The starting design is a helical minibinder that sets its first two helices and a loop against a PRC-barrel domain-containing protein from Actinomycetota.

Target: MRRLSEVAGTKVMSKASAQKMGKVERILLDVPPRRIVALQVGRDELVTWADVSGVGHDAVVVESEDRVRTATDAREERAMAGDFDWKHKLVLSDRGNELGEVVELEFDEVTGDLEAVQTTEGTVDAGRLHALGPYCLVVRHQDGTELPG

Starting design: NRVKRLQNLQIIILTIISMVDKEILKEYLKLKKELGIKGEFSGKLSKEEEKELLKQVKLLKKLFKKVAKKKPEYKEMAEEMEEEIEELEEEVES

Predicted starting complex, target first:
Amino acid sequence: MRRLSEVAGTKVMSKASAQKMGKVERILLDVPPRRIVALQVGRDELVTWADVSGVGHDAVVVESEDRVRTATDAREERAMAGDFDWKHKLVLSDRGNELGEVVELEFDEVTGDLEAVQTTEGTVDAGRLHALGPYCLVVRHQDGTELPG
Amino acid sequence: NRVKRLQNLQIIILTIISMVDKEILKEYLKLKKELGIKGEFSGKLSKEEEKELLKQVKLLKKLFKKVAKKKPEYKEMAEEMEEEIEELEEEVES
Repeated sequence: MRRLSEVAGTKVMSKASAQKMGKVERILLDVPPRRIVALQVGRDELVTWADVSGVGHDAVVVESEDRVRTATDAREERAMAGDFDWKHKLVLSDRGNELGEVVELEFDEVTGDLEAVQTTEGTVDAGRLHALGPYCLVVRHQDGTELPG
Repeated sequence: NRVKRLQNLQIIILTIISMVDKEILKEYLKLKKELGIKGEFSGKLSKEEEKELLKQVKLLKKLFKKVAKKKPEYKEMAEEMEEEIEELEEEVES
């Protein structure tokens, strides 16, 4: 388990050439599927998670420089523009209750799956994440904490 | 189950509004606070709580119609939701 803040800004290394390619400019998330889907490694450049060989303490390793591409759809274009950035995003339950703002996301560094969201008002398990949009992160109401029956 | 249908409508409409229109989302959150609507309910709902849930869903429907005016791809969904909400309103009142 790693924190997104620990990966942001780290260097990106090519496995194929053993050369530095740049740095993690932005971590691209989506909900669903509740995981890291890509890393932005340059102004207009991204690498999908499938081509990430590993997330180390000091560097992110990608398969090779030729796996770098530009955005291919509107969602990716908006993501690279920062529309779906996680930091300070309003957290809203699907019942309309405000649950604070995102402070941190925790993820599995092997799979890229999100595991938990730390908010200003507490921890939200990633299983509750419903949708990530430009204005808020929507989470499902947690039935087990408020339903005695 | 009437309550579950209302809650599903609430989830769907709120999610769409929150994804497509920041100003309408802000309007919803502001109106919810001004009307004293408490938001989440747990367990079996009393008759009064069911009416409050219906009130929230009707507010969301009204705001969703504003979204549908701007984005035609939501027009059919808004019409179907209006019909379902009218049906559920009659059930709550009877």

On the binder's first helix, Gln10, Ile11 and Leu14 cover the target's Leu92, Asp94 and Arg95, while Met19 rests on target Gly133. On the second, Lys22 meets target Tyr135, and Lys32 hydrogen-bonds to target Gly96 and Asn97. All structures and outcomes here come from a structural model and are plausible but untested.

Every change is made to the working design, the best binder so far.

## Round 1

What happens with lysine in place of Leu14, arginine in place of Lys38 and isoleucine in place of Glu40?

Prediction: The variant comes out far behind, with no reliable pose. Leu14 packs against the target's Leu92, where a charge may be unwelcome, though the two loop changes could also be responsible.

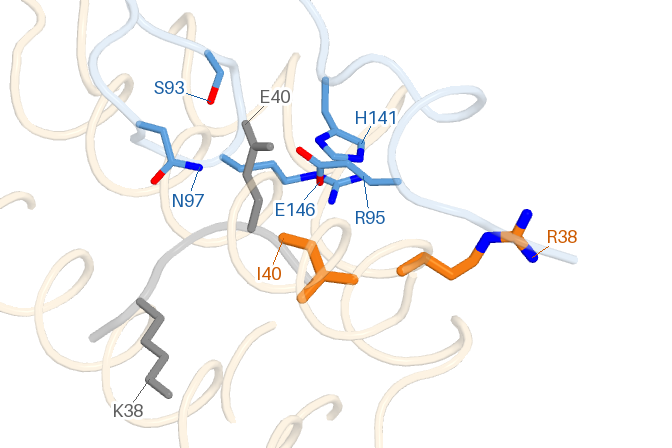
Ile40 and Arg38, overlaid on the earlier pose near target Arg95, Asn97 and His141, with old side chains gray, new ones orange and target residues blue. Dashes in these pictures mark polar contacts in a single prediction; some don't hold up in repeat predictions, and the text doesn't count them.

## Round 2

How does valine fare in place of Asp21?

Prediction: It finishes about level and is not kept. Aspartate only grazes the target's Tyr135, and valine makes no lasting contact. Binder Gln10 loses its hydrogen bond to target Arg95, at no evident cost.

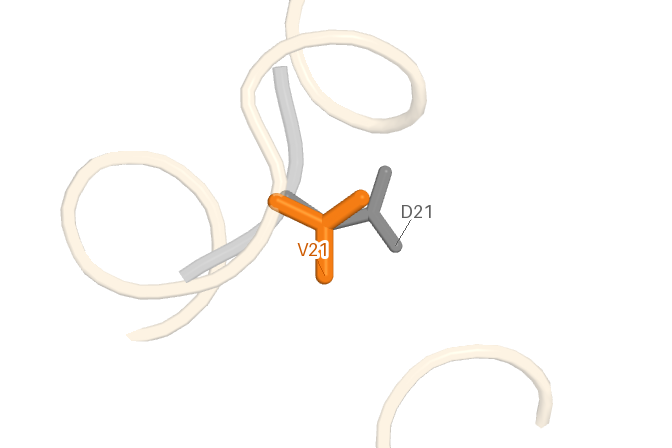
Valine in place of Asp21, with the old binder overlaid on the new pose.

## Round 3

What does leucine do in place of Ser18?

Prediction: It is expected to weaken binding, and the pose becomes uncertain. This first-helix serine just reaches the target's Tyr135, Cys136 and Val138, so there may be too little room for leucine.

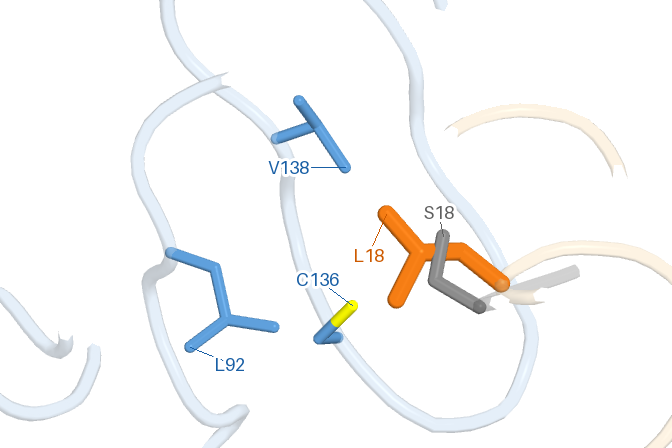
Leucine in place of Ser18, beside target Leu92, Cys136 and Val138.

## Round 4

What follows from methionine in place of Leu25 and phenylalanine in place of Lys38?

Prediction: The pair falls far behind, and the model cannot place the binder with confidence. Leu25, on the second helix, brushes the target's Leu92, Tyr135 and Cys136, while Lys38 skims target Asn97. Such light contacts do not explain the loss.

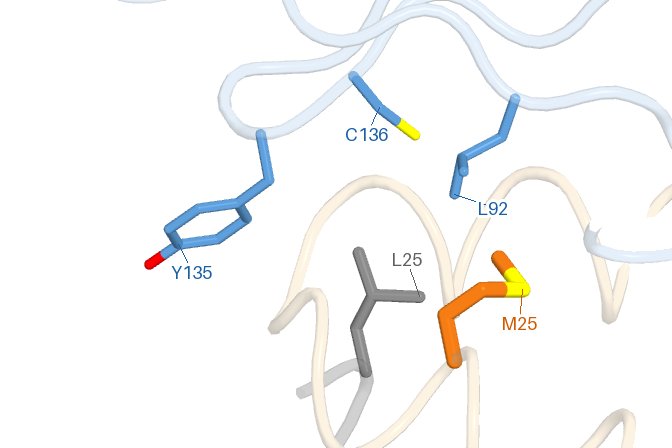
Methionine in place of Leu25, near target Leu92, Tyr135 and Cys136.

## Round 5

What about aspartate in place of Gln10 and alanine in place of Glu40?

Prediction: Binding is predicted to weaken sharply, with no dependable pose. Gln10 hydrogen-bonds to the backbone of target Arg95, something aspartate's carboxylate may not reproduce. Alanine also removes most of the side chain that lies against target His141, so either change could matter.

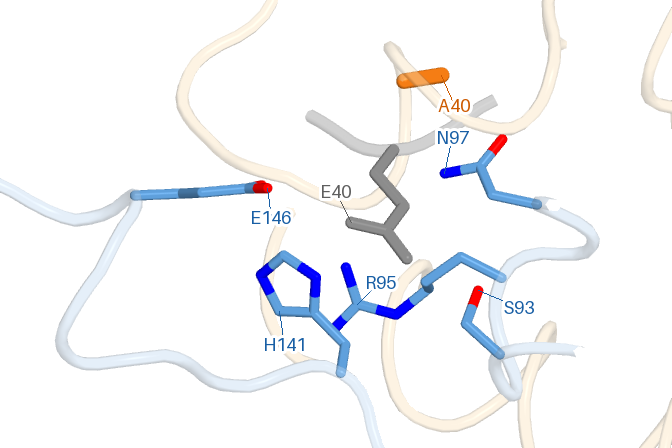
Alanine in place of Glu40, overlaid on the earlier pose near target Arg95, His141 and Glu146.

## Round 6

How does leucine fare in place of both Asp21 and Gly39?

Prediction: This variant ends far behind and has no settled pose. Valine is tolerated at 21, which casts more suspicion on position 39. That glycine lies near the target's Arg95 and Asn97, and may allow a bend that leucine resists.

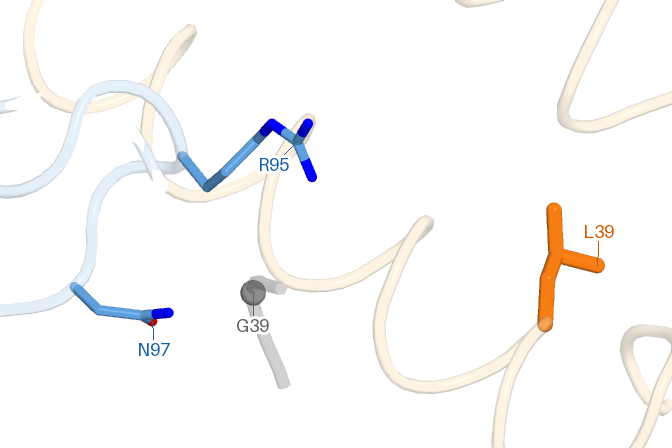
Leucine in place of Gly39, overlaid on the earlier pose near target Arg95 and Asn97.

## Round 7

What comes of leucine in place of Ser18 with phenylalanine in place of Gly39?

Prediction: The design comes out far behind, its placement unclear. Leu18 is already unfavorable alone, and the larger setback suggests that a ring at 39, near target Arg95, adds to the trouble.

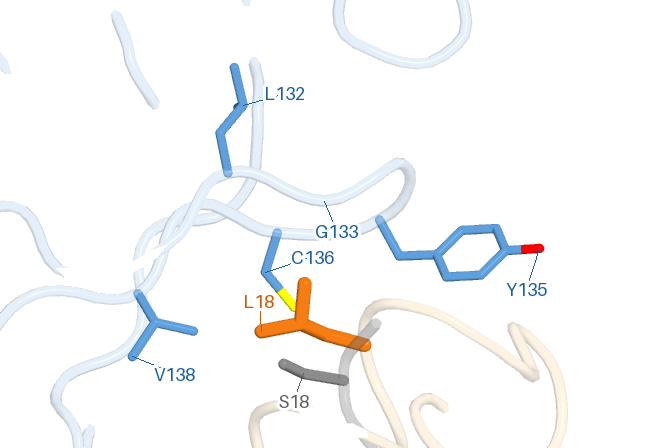
Leucine in place of Ser18, near target Gly133, Tyr135, Cys136 and Val138.

## Round 8

What happens with phenylalanine in place of Thr15 and leucine in place of Gly39?

Prediction: Together they are expected to weaken binding, and no trustworthy pose emerges. Thr15 lightly touches the target's His130, Ala131 and Val138, where a ring might crowd the strands. Losing the glycine is an equally possible cause.

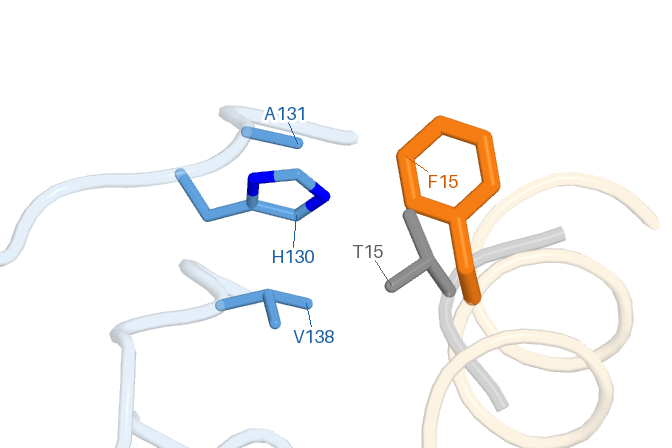
Phenylalanine in place of Thr15, beside target His130, Ala131 and Val138.

## Round 9

What about histidine in place of Ile11 and tryptophan in place of Ser18?

Prediction: The variant comes out behind, with its pose in doubt. Ile11 packs on the target's Asp94, but histidine's effect there cannot be separated out. Tryptophan, like leucine, may be too large for position 18.

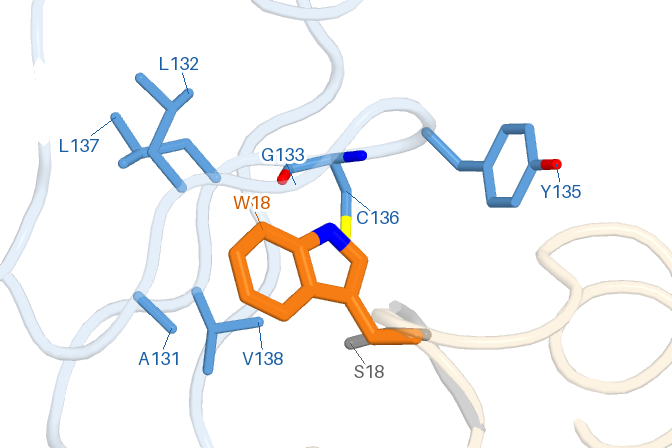
Tryptophan in place of Ser18, overlaid on the earlier pose near target Tyr135, Cys136 and Val138.

## Round 10

What does lysine do in place of Ile11?

Prediction: It is expected to strengthen binding and joins the working design. Lysine keeps isoleucine's contact with target Asp94 and also reaches target His130. A long, positive side chain plausibly suits this acidic spot, although no salt bridge is seen.

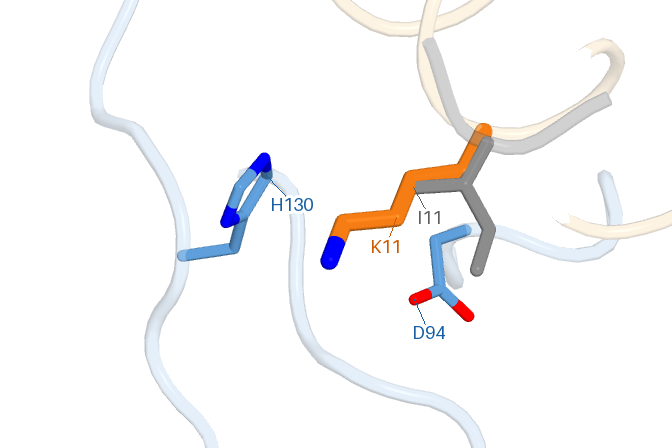
Lysine in place of Ile11, with target Asp94 and His130.

## Round 11

How do glutamine in place of Met19 and aspartate in place of Glu40 fare?

Prediction: The pair comes out ahead, and both are kept. Methionine's packing on the target's Leu132 and Gly133 gives way to glutamine's lighter touch along Ala131 to Tyr135. Glu40 by now only grazes target Asn97, while aspartate also brushes target His141. These contacts offer no clear reason for the gain.

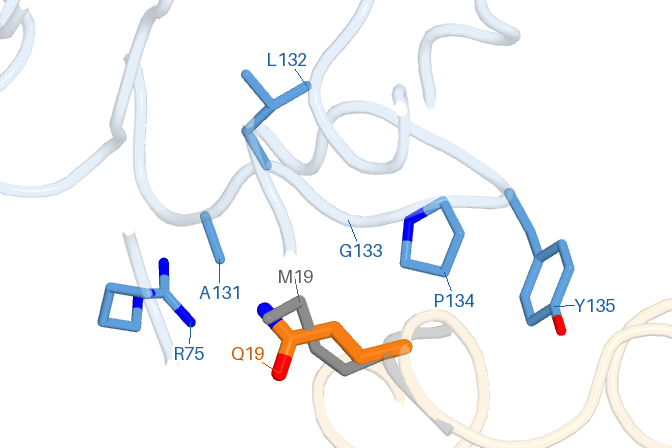
Glutamine in place of Met19, near target Arg75 and the stretch from Ala131 to Tyr135.

## Round 12

What follows from alanine in place of Ser18, phenylalanine in place of Tyr28 and arginine in place of Lys32?

Prediction: Binding is predicted to strengthen, and all three carry forward. Alanine stays small and adds light contact with the target's Gly133 and Pro134. Phenylalanine packs on target Gly96, which tyrosine only skims. Arginine keeps the hydrogen bond to that glycine's backbone, and packs on target Asn97 instead of bonding to it. A closer fit to both loops may explain the gain, but the credit cannot be divided.

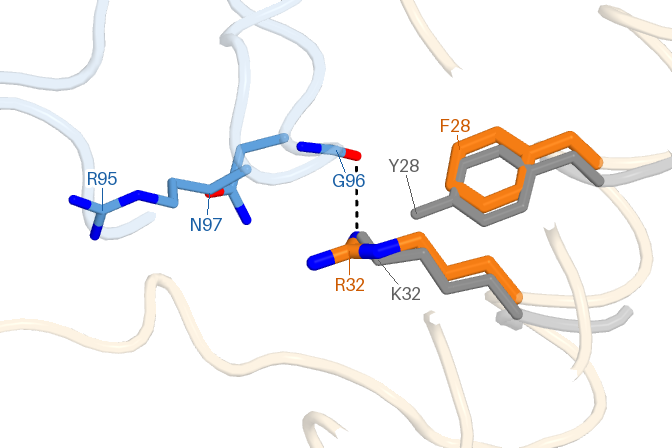
Arginine in place of Lys32 and phenylalanine in place of Tyr28, with target Arg95, Gly96 and Asn97.

## Round 13

What happens with tyrosine in place of Gln10 and leucine in place of Lys22?

Prediction: The variant falls far behind. Tyrosine adds a hydrogen bond to the backbone of target Arg95, and leucine still packs on target Tyr135. Elsewhere, contacts form and break: binder Thr15, Leu25 and Phe28 lose their holds on target His130, Cys136 and Gly96, respectively. The binder may be shifting, so a local gain need not help overall.

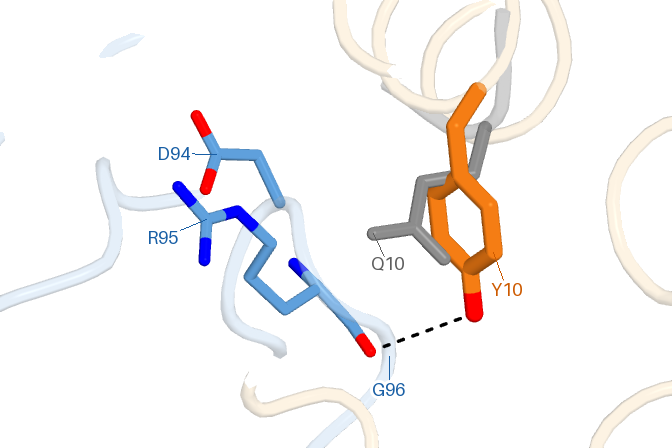
Tyrosine in place of Gln10, beside target Asp94, Arg95 and Gly96.

## Round 14

What about glutamate in place of Lys22, lysine in place of Arg32 and leucine in place of Phe64?

Prediction: The result is roughly a tie, so the working design stands. Glutamate still packs on target Tyr135, suggesting that positive charge is not essential at 22. Lysine hydrogen-bonds to target Asn97 rather than Gly96, and position 64, on the third helix, makes no lasting target contact either way.

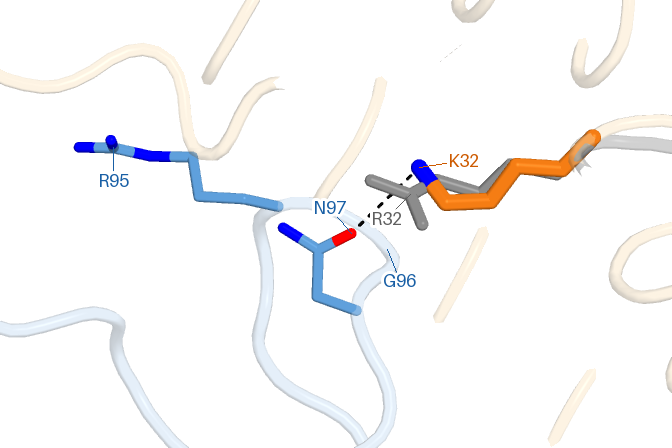
Lysine in place of Arg32, with target Arg95, Gly96 and Asn97.

## Round 15

How do asparagine in place of Gln7 and isoleucine in place of Leu14 fare?

Prediction: They come out ahead and enter the working design. Asparagine packs on target Arg95, which Gln7 only brushes. Leu14 at this stage packs only on target Asp94, whereas isoleucine also reaches target Leu92 and Val138, perhaps fitting that greasy patch better. Binder Gln10 loses its packing on Arg95, and binder Ser42 its hydrogen bonds to target His141 and Asp143.

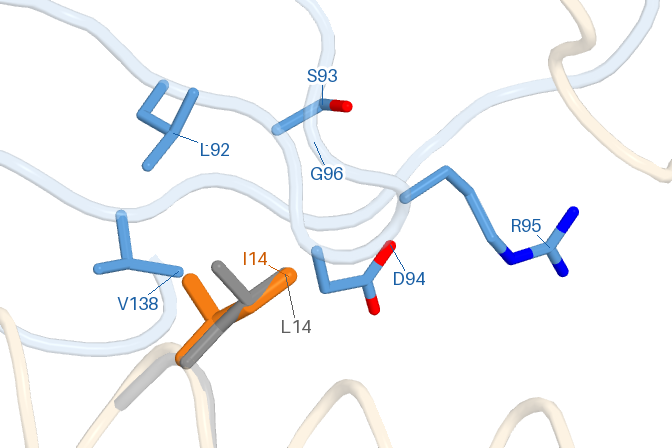
Isoleucine in place of Leu14, near target Leu92, Asp94 and Val138.

## Round 16

What comes of serine in place of Asn1, glutamate in place of Gly43 and phenylalanine in place of Leu60?

Prediction: The trio is expected to weaken binding and is dropped. None of these positions holds the target before or after, so the effect is probably indirect. Binder Gln19 and Arg32 gain contacts, but Asp40 loses its hold on target Arg95 and His141, and Thr15 its packing on target His130.

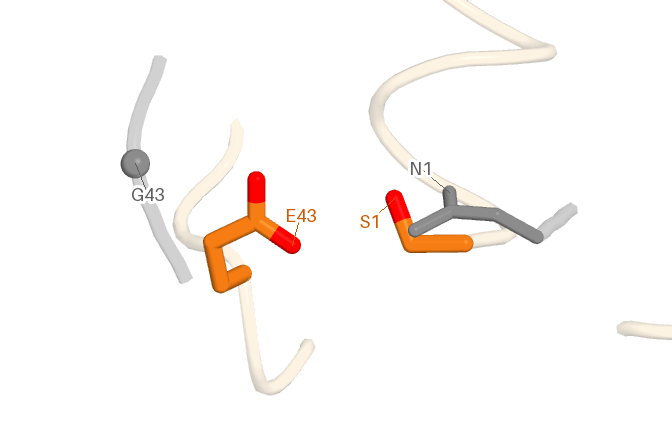
Glutamate in place of Gly43 and serine in place of Asn1, with the old binder overlaid on the new pose.

## What this target wants

The best design, from round 15, comes out far ahead of the start in the prediction, with a confidently modelled interface. It carries Asn7, Lys11, Ile14, Ala18, Gln19, Phe28, Arg32 and Asp40.

Final design: NRVKRLNNLQKIIITIIAQVDKEILKEFLKLRKELGIKGDFSGKLSKEEEKELLKQVKLLKKLFKKVAKKKPEYKEMAEEMEEEIEELEEEVES

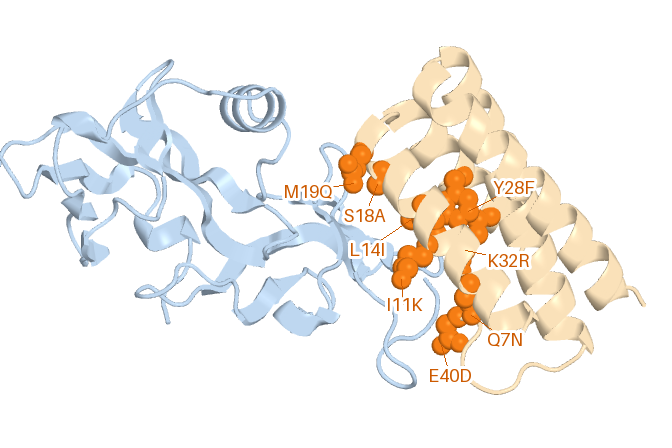
The final complex, with the target pale blue, the binder pale orange and changed side chains as orange spheres.

On the binder's first helix, the predictions favor lysine at 11 by the target's Asp94 and His130, a branched hydrophobic residue at 14 over target Leu92 and Val138, and threonine at 15 to hydrogen-bond with His130. A small residue suits 18, whose backbone bonds to that of target Tyr135.

On the second helix, Lys22 and Leu25 cover target Tyr135, Phe28 lies on target Gly96, and Leu29 meets target Glu98. A long, basic side chain at 32 hydrogen-bonds to that same loop. Binder Asn7 packs on target Arg95, which also hydrogen-bonds with Gln56 and the backbones of Asp40 and Phe41.

The predictions argue against bulk at 18. More tentatively, since those changes come in groups, they discourage charge at 14 and the replacement of Gln10 or Gly39.